The target was a cupin domain protein from the bacterium Fannyhessea vaginae. Its site comprised several β-strands, their neighbouring loops and both ends of the chain.

Target sequence: MPIQDEQTSRAFLGIVQNLPITREGIVSKVPFETKNMQVSVFSVAKGQEISEHTSPKAVIVTLISGALNFTVGQAVHHMVAGDFIYLAPNEPHALSACEDSRVQLVMFSAK

Starting binder, an antibody Fv: VH: QVQLVQSGAEVKKPGASVKVSCKAFGYTFTREDIHWVRQAPGQGLEWVGWIMIFAGITNYAQKFQGRVTMTRDTSISTAYMELSRLRSDDTAVYYCARLHYKEDGLDIWGQGTMVTVSS VL: DIQMTQSPSSVSASVGDRVTIACRASESISSYLNWYQQRPGKAPQLLIYAASSLQSGVPSRFSGSGSGTDFTLTINSLQPEDFATYYCQQNYGFRYTFGGGTKLEIK

Folding the sequences together gives this model.
Amino acid sequence: MPIQDEQTSRAFLGIVQNLPITREGIVSKVPFETKNMQVSVFSVAKGQEISEHTSPKAVIVTLISGALNFTVGQAVHHMVAGDFIYLAPNEPHALSACEDSRVQLVMFSAK
Amino acid sequence: QVQLVQSGAEVKKPGASVKVSCKAFGYTFTREDIHWVRQAPGQGLEWVGWIMIFAGITNYAQKFQGRVTMTRDTSISTAYMELSRLRSDDTAVYYCARLHYKEDGLDIWGQGTMVTVSS
Amino acid sequence: DIQMTQSPSSVSASVGDRVTIACRASESISSYLNWYQQRPGKAPQLLIYAASSLQSGVPSRFSGSGSGTDFTLTINSLQPEDFATYYCQQNYGFRYTFGGGTKLEIK
Repeated sequence: MPIQDEQTSRAFLGIVQNLPITREGIVSKVPFETKNMQVSVFSVAKGQEISEHTSPKAVIVTLISGALNFTVGQAVHHMVAGDFIYLAPNEPHALSACEDSRVQLVMFSAK
Repeated sequence: QVQLVQSGAEVKKPGASVKVSCKAFGYTFTREDIHWVRQAPGQGLEWVGWIMIFAGITNYAQKFQGRVTMTRDTSISTAYMELSRLRSDDTAVYYCARLHYKEDGLDIWGQGTMVTVSS
Repeated sequence: DIQMTQSPSSVSASVGDRVTIACRASESISSYLNWYQQRPGKAPQLLIYAASSLQSGVPSRFSGSGSGTDFTLTINSLQPEDFATYYCQQNYGFRYTFGGGTKLEIK
């Protein structure tokens, strides 16, 4: 996917419609990337987990639909649609899907 | 001991595809991303792309868009890079490397896989 | 993509010398710069991250400095094992790029 010009406005419509829930449990797309920012969306089937992971980038995690148990360090957060979490660089995190869920990530270099 | 072990050397004709494997040992495979870097004989390092192991999300260098596919199989702690429509200038050693989150750096490298493309 | 330019492309030096290698980014990358050492026939090894932080196990004769667009790697009191090729790499974005390398040779 090509790097986008961050000085040009763009719209990305119908993304959720193209994120099916599958047996593999995770389907992802990266509709938008600039030099220092990446927006990705993914679906997580009910009962699926993403094991504890860290990122060298800052991350905003937005729950678009469904429900998640989202762990940040030692704290567990019960997310519903519309909730978001800011993750500082290198912050350990994990999730489990309480329902079929669709999640947006905005990742960026926080300097 | 943390290490990455790659598949053996490949000789290919132009137009073919190659798939290189990279098996991880000694750490939780899904916690760290895998990058692929190549080096043509006598040349410098060239970043090919990376895969976020836990989600399967990929980023590729622009010159490889449409020709490279990176995948993983978490059940056997193995990452893969497939390069299609090979040309002679794809002849290189291909490395996999772990991106360690603390340094945001490639701290563990595989031994390299020589891919030779010749007619 | 962000371009990384290293200079010089090669350096001849003697054991005990101080050597400085430069790396310039085509645009500001803050301190998102790593340095790697590659000995002949071997995979690269991470030396320095975040422009100036030493990777675990790296001798203190190695140091890095700089921010923005201009970076340097300094090797004090060269040892025989330091004769290798050195690469800078930016990790500011999601598409990492390497410099062209600097080969350090015995004089």

Numbering runs sequentially along each chain. Binder residues are marked VH or VL, and unmarked residues belong to the target. All structures and outcomes were predicted by computation, and none was measured. The starting design served as the current lead, and edits were carried forward only where stated.

The first trial put serine in place of VH Thr30, which grazed the target's Ser51 and His53 from CDR-H1. The predicted verdict was neutral for binding. Serine still brushed His53, suggesting that threonine's methyl group contributed little.

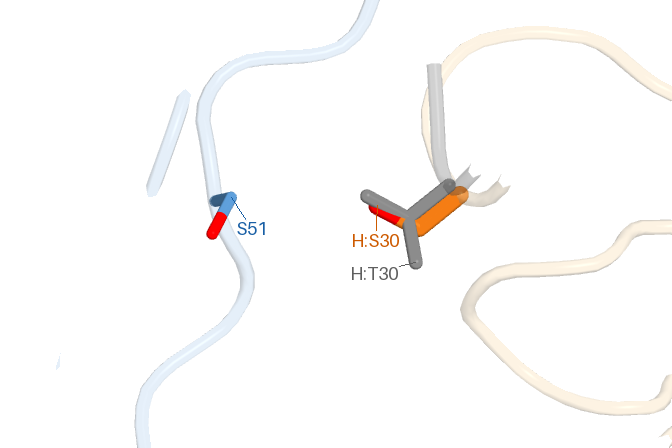
Serine in place of VH Thr30 near target Ser51, with the old side chain gray, the new one orange and the target blue. The close-ups each come from a single predicted structure, whose polar contacts are dashed; a bond that most other predictions lack is treated as absent in the text.

Trial 2 put asparagine in place of VL Arg95 in CDR-L3. The arginine had hydrogen-bonded to the Met1 backbone, lain against Pro2 and Ile3, and formed a salt bridge with Glu33. The variant's modelled grip was looser than before. No reliable pose emerged, but a short, neutral amide would probably lack the reach and charge for that role.

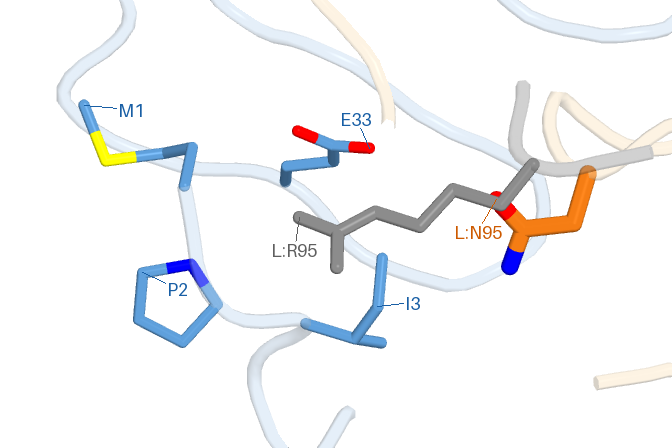
Asparagine in place of VL Arg95, with target Met1, Pro2, Ile3 and Glu33.

Trial 3 combined threonine in place of VH Ile34, asparagine in place of VH Asp104 and leucine in place of VL Tyr92. The isoleucine had no lasting target contact, while the aspartate, in CDR-H3, touched Pro56 and paired with Lys57. The tyrosine, in CDR-L3, met Asn36 and Ser109 and made backbone hydrogen bonds to Lys57 and Ser109. In the model, these edits appeared to leave the binder worse at binding. Its placement was uncertain, and no single edit could be blamed.

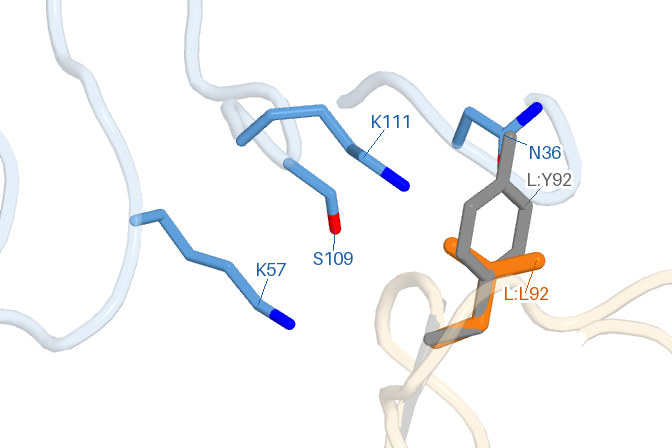
Leucine in place of VL Tyr92, with target Asn36, Lys57, Ser109 and Lys111.

Trial 4 put arginine in place of VH Phe29, leucine in place of VH Arg31 and alanine in place of VH Tyr101. In CDR-H1, the phenylalanine had no persistent contact, while VH Arg31 made a salt bridge with Glu52 and a backbone hydrogen bond to His53. The CDR-H3 tyrosine rested on Thr54 and Asn90. With these edits applied, binding was predicted to strengthen greatly, and the variant became the current lead.

The new arginine and leucine only skimmed Glu52 and His53, respectively. Alanine nestled against Thr54, Ser55, Pro56 and Asn90, and neighbouring VH Lys102 gained a backbone hydrogen bond to Asn90. A smaller side chain may have let CDR-H3 settle closer, although the trial did not separate the three edits.

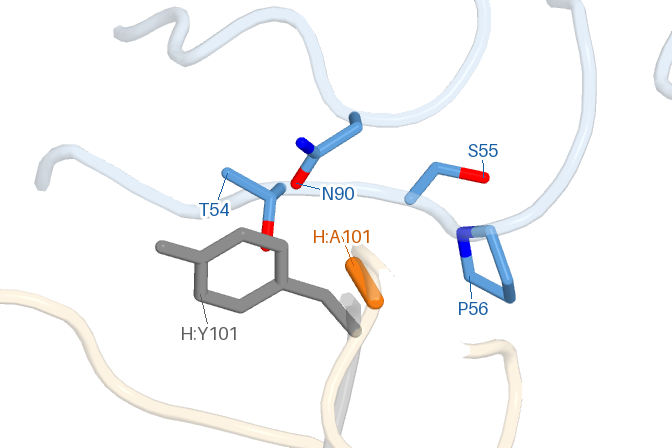
Alanine in place of VH Tyr101, with target Thr54, Ser55, Pro56 and Asn90.

Trial 5 put phenylalanine in place of VH Leu31, which lightly touched His53. If this edit was made, binding was expected to be comparable. The ring merely brushed Glu52 and His53, so its extra bulk apparently found little to fill.

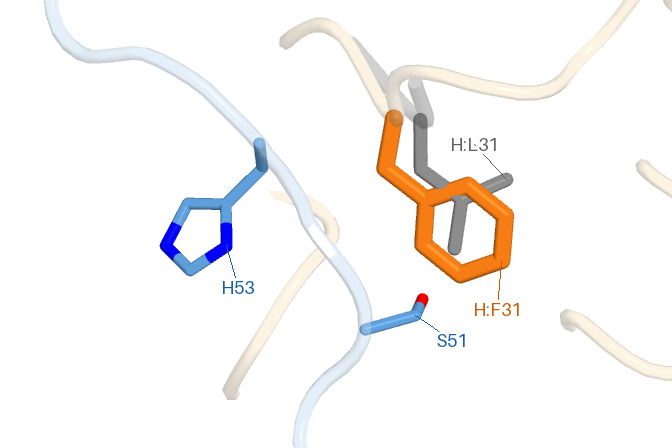
Phenylalanine in place of VH Leu31, with target Ser51 and His53.

Trial 6 put aspartate in place of VL Tyr96, a CDR-L3 residue that lay against Lys57 and hydrogen-bonded to it. The model suggested far lower affinity. Aspartate made no lasting contact, and Lys57 also lost its bonds to VH Asp104 and VL Asn91. Despite its complementary charge, the acid was probably too short to replace a ring that helped position the lysine.

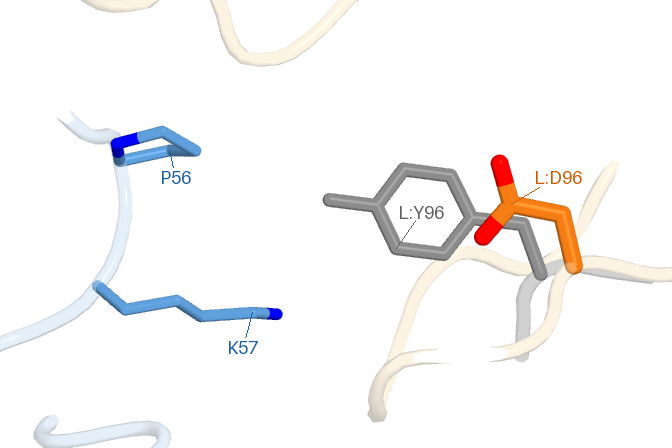
Aspartate in place of VL Tyr96, with target Pro56 and Lys57.

Trial 7 put phenylalanine in place of VH Asp104, the partner of Pro56 and Lys57. The computed verdict was strongly destabilizing for binding. The complex could not be placed reliably, but a bulky, uncharged ring could not have kept the salt bridge and may have crowded the site.

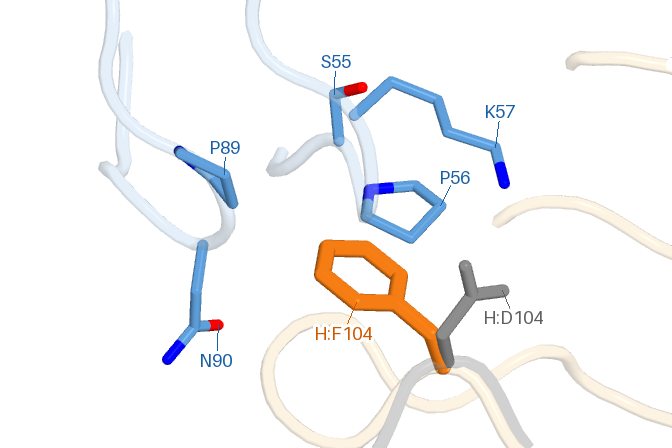
Phenylalanine in place of VH Asp104, laid onto the earlier design's pose, with target Ser55, Pro56, Lys57, Pro89 and Asn90.

Trial 8 put asparagine in place of VH Ala101, which fitted against Thr54, Ser55, Pro56 and Asn90. The predicted grip was much looser. Asparagine touched Thr54 and made a backbone hydrogen bond to Asn90, but VH Lys102 lost its bond to Asn90, and VH Asp104 lost Pro56 and Lys57. Even this modestly larger, polar group seemed to unseat the loop.

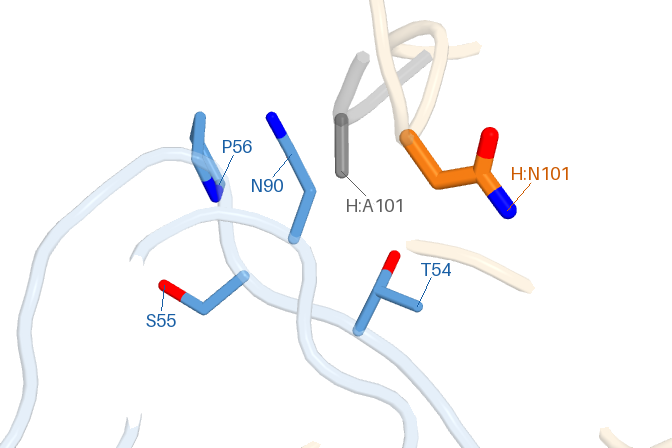
Asparagine in place of VH Ala101, with target Thr54, Ser55, Pro56 and Asn90.

Trial 9 combined phenylalanine in place of VH Arg29, glutamine in place of VH Met52 and histidine in place of VL Arg95. VH Arg29 had grazed Glu52, the CDR-H2 methionine had rested on Met107, and VL Arg95 had held Met1, Ile3 and Glu33. In the model, the variant appeared far worse at binding. Phenylalanine found no steady partner, glutamine only skimmed Gln38 and Met107, and histidine kept just Ile3. Weaker nonpolar packing and the missing salt bridge could both have contributed.

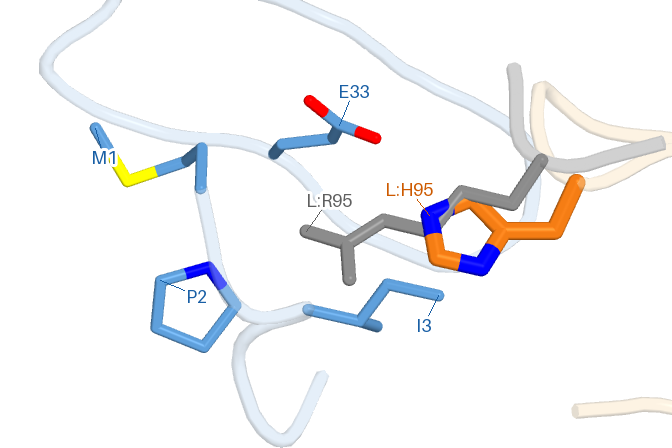
Histidine in place of VL Arg95, with target Met1, Pro2, Ile3 and Glu33.

Trial 10 isolated histidine in place of VL Arg95, the link to Met1, Ile3 and Glu33. With this edit applied, binding was predicted to weaken. Histidine touched Ile3 and hydrogen-bonded to Glu33, but the salt bridge and Met1 bond were gone, as might be expected of a shorter, mostly neutral side chain. The milder loss implied that the VH edits had added to the cost in trial 9.

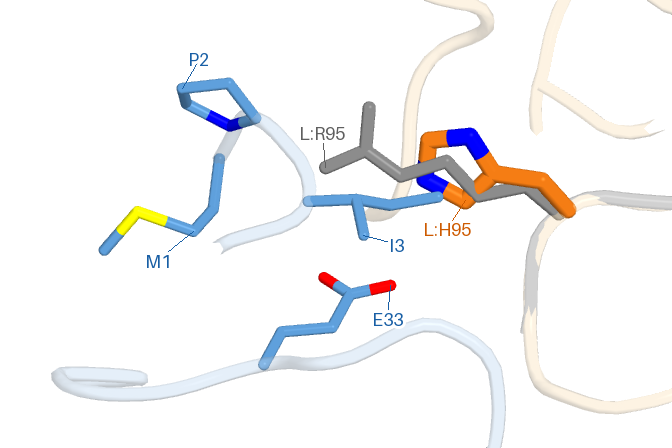
Histidine in place of VL Arg95, beside target Met1, Pro2, Ile3 and Glu33.

Trial 11 put arginine in place of VH Leu31, tyrosine in place of VH Ala101 and histidine in place of VL Arg95. The leucine had brushed His53, the alanine had met Thr54 through Pro56 and Asn90, and VL Arg95 had bridged the target's amino terminus and Glu33. If these edits were made, binding was expected to be far poorer. No dependable pose was available to explain it, but the drop exceeded that for histidine alone, suggesting that one or both VH reversions hurt.

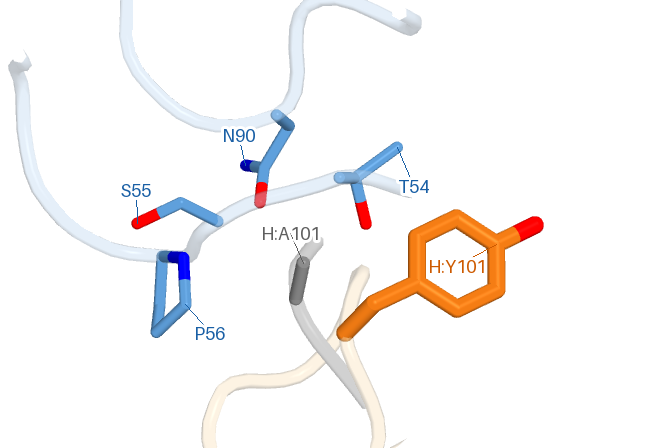
Tyrosine in place of VH Ala101, with target Thr54, Ser55, Pro56 and Asn90.

Trial 12 combined phenylalanine in place of VH Arg29, tyrosine in place of VH Ala101 and leucine in place of VL Tyr92. The arginine had skimmed Glu52, the alanine had lain along the Thr54 loop and Asn90, and VL Tyr92 had touched Asn36 and Ser109. The model suggested much lower affinity. Phenylalanine made no lasting contact, while leucine met Asn36 and formed backbone hydrogen bonds to Lys57 and Ser109. The restored tyrosine reached only Thr54 and Asn90, and VH Lys102 lost its Asn90 bond, again consistent with bulk holding CDR-H3 away.

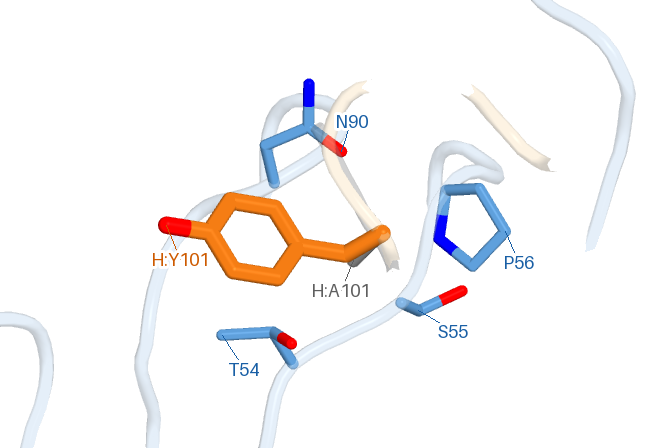
Tyrosine in place of VH Ala101, beside target Thr54, Ser55, Pro56 and Asn90.

Trial 13 made a single edit, leucine in place of VL Tyr92, which rested on Asn36 and Ser109. The predicted verdict was stabilizing for binding, and this variant became the current lead. Leucine lay against Lys35 and Asn36 and made a backbone hydrogen bond to Ser109, while VL Gly93 lost its own. The branched side chain may have suited the hydrocarbon stem of Lys35. The loss in trial 12, and perhaps that in trial 3, thus seemed to stem from the accompanying edits.

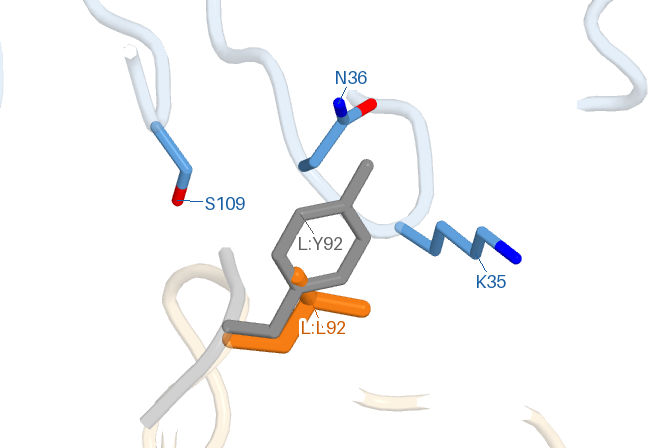
Leucine in place of VL Tyr92, with target Lys35, Asn36 and Ser109.

Trial 14 put leucine in place of VL Tyr32, leucine in place of VL Gly93 and glutamine in place of VL Arg95. The CDR-L1 tyrosine had touched Ser109 and Lys111, hydrogen-bonding to the latter's backbone. The glycine had made a backbone hydrogen bond to Lys57, and the arginine had held Met1, Ile3 and Glu33. The modelled grip was far looser. Without a trustworthy pose, the loss could not be divided among the edits.

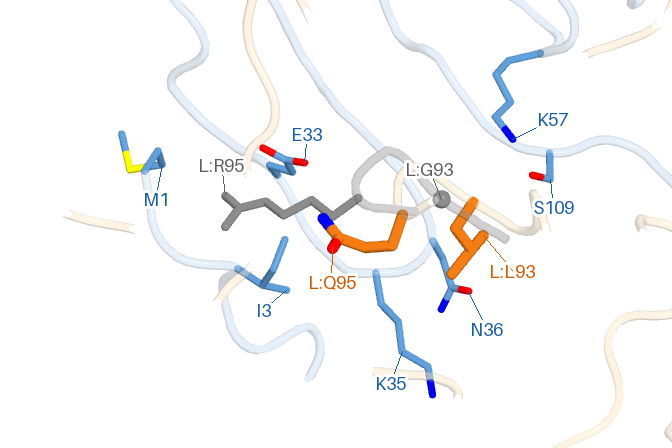
Leucine in place of VL Gly93 and glutamine in place of VL Arg95, with target Met1, Ile3, Glu33, Lys35, Asn36, Lys57 and Ser109.

Trial 15 put aspartate in place of VL Gly93, a backbone partner of Lys57 in CDR-L3. In the model, this appeared to leave the binder much worse at binding. Aspartate kept that bond and touched Lys35, but VL Leu92 lost Lys35 and Asn36, and VL Tyr32 lost Ser109. Adding a charged side chain probably disturbed a fit that relied on glycine's size or flexibility.

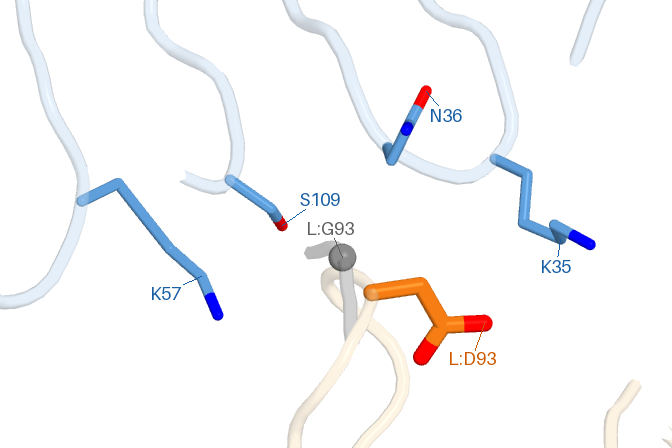
Aspartate in place of VL Gly93, with target Lys35, Asn36, Lys57 and Ser109.

Trial 16 put leucine in place of VL Arg95, which still engaged Met1, Ile3 and Glu33. With this edit applied, binding was expected to weaken. Leucine retained only Ile3, suggesting that nonpolar contact could not replace arginine's charge and hydrogen bonding.

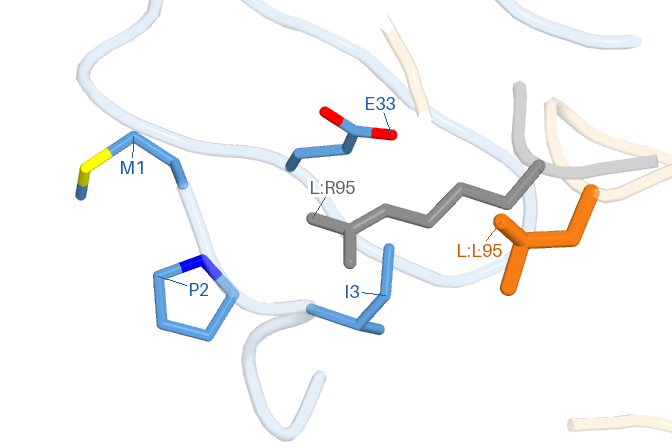
Leucine in place of VL Arg95, with target Met1, Pro2, Ile3 and Glu33.

The best design overall came from trial 13, with a confidently modelled interface and far better predicted binding than the start. It carried arginine in place of VH Phe29, leucine in place of VH Arg31, alanine in place of VH Tyr101 and leucine in place of VL Tyr92.

Final sequence: VH: QVQLVQSGAEVKKPGASVKVSCKAFGYTRTLEDIHWVRQAPGQGLEWVGWIMIFAGITNYAQKFQGRVTMTRDTSISTAYMELSRLRSDDTAVYYCARLHAKEDGLDIWGQGTMVTVSS VL: DIQMTQSPSSVSASVGDRVTIACRASESISSYLNWYQQRPGKAPQLLIYAASSLQSGVPSRFSGSGSGTDFTLTINSLQPEDFATYYCQQNLGFRYTFGGGTKLEIK

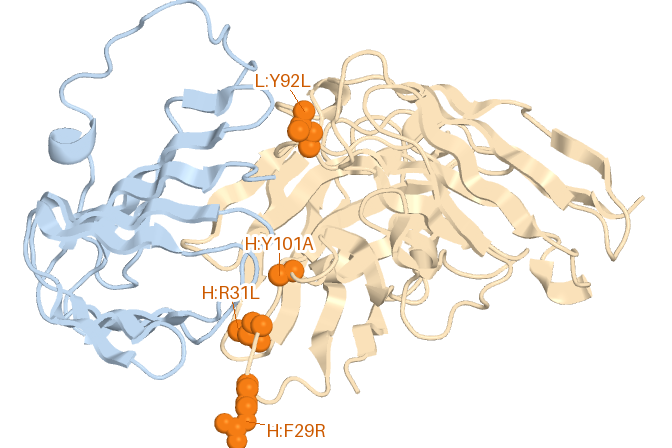
The whole final complex, with the target pale blue, the binder pale orange and side chains that differ from the start as orange spheres.

The predictions favored a binder that surrounded the target's Lys57 with an acid at VH 104, a tyrosine at VL 96 and backbone hydrogen bonds from CDR-L3. They preferred small residues where the loops came close, alanine at VH 101 and glycine at VL 93, together with leucine at VL 92 beside Lys35 and a long, positive arginine at VL 95 for Glu33 and Met1. VH Phe54 and VL Phe94 supplied broad, largely nonpolar contact in the final model, though neither was varied, and the CDR-H1 edge tolerated the single edits tried at VH 30 and VH 31. The predictions argued against removing the salt bridges to Lys57 or Glu33, enlarging the small residues, or adding an acid merely because a target lysine lay nearby.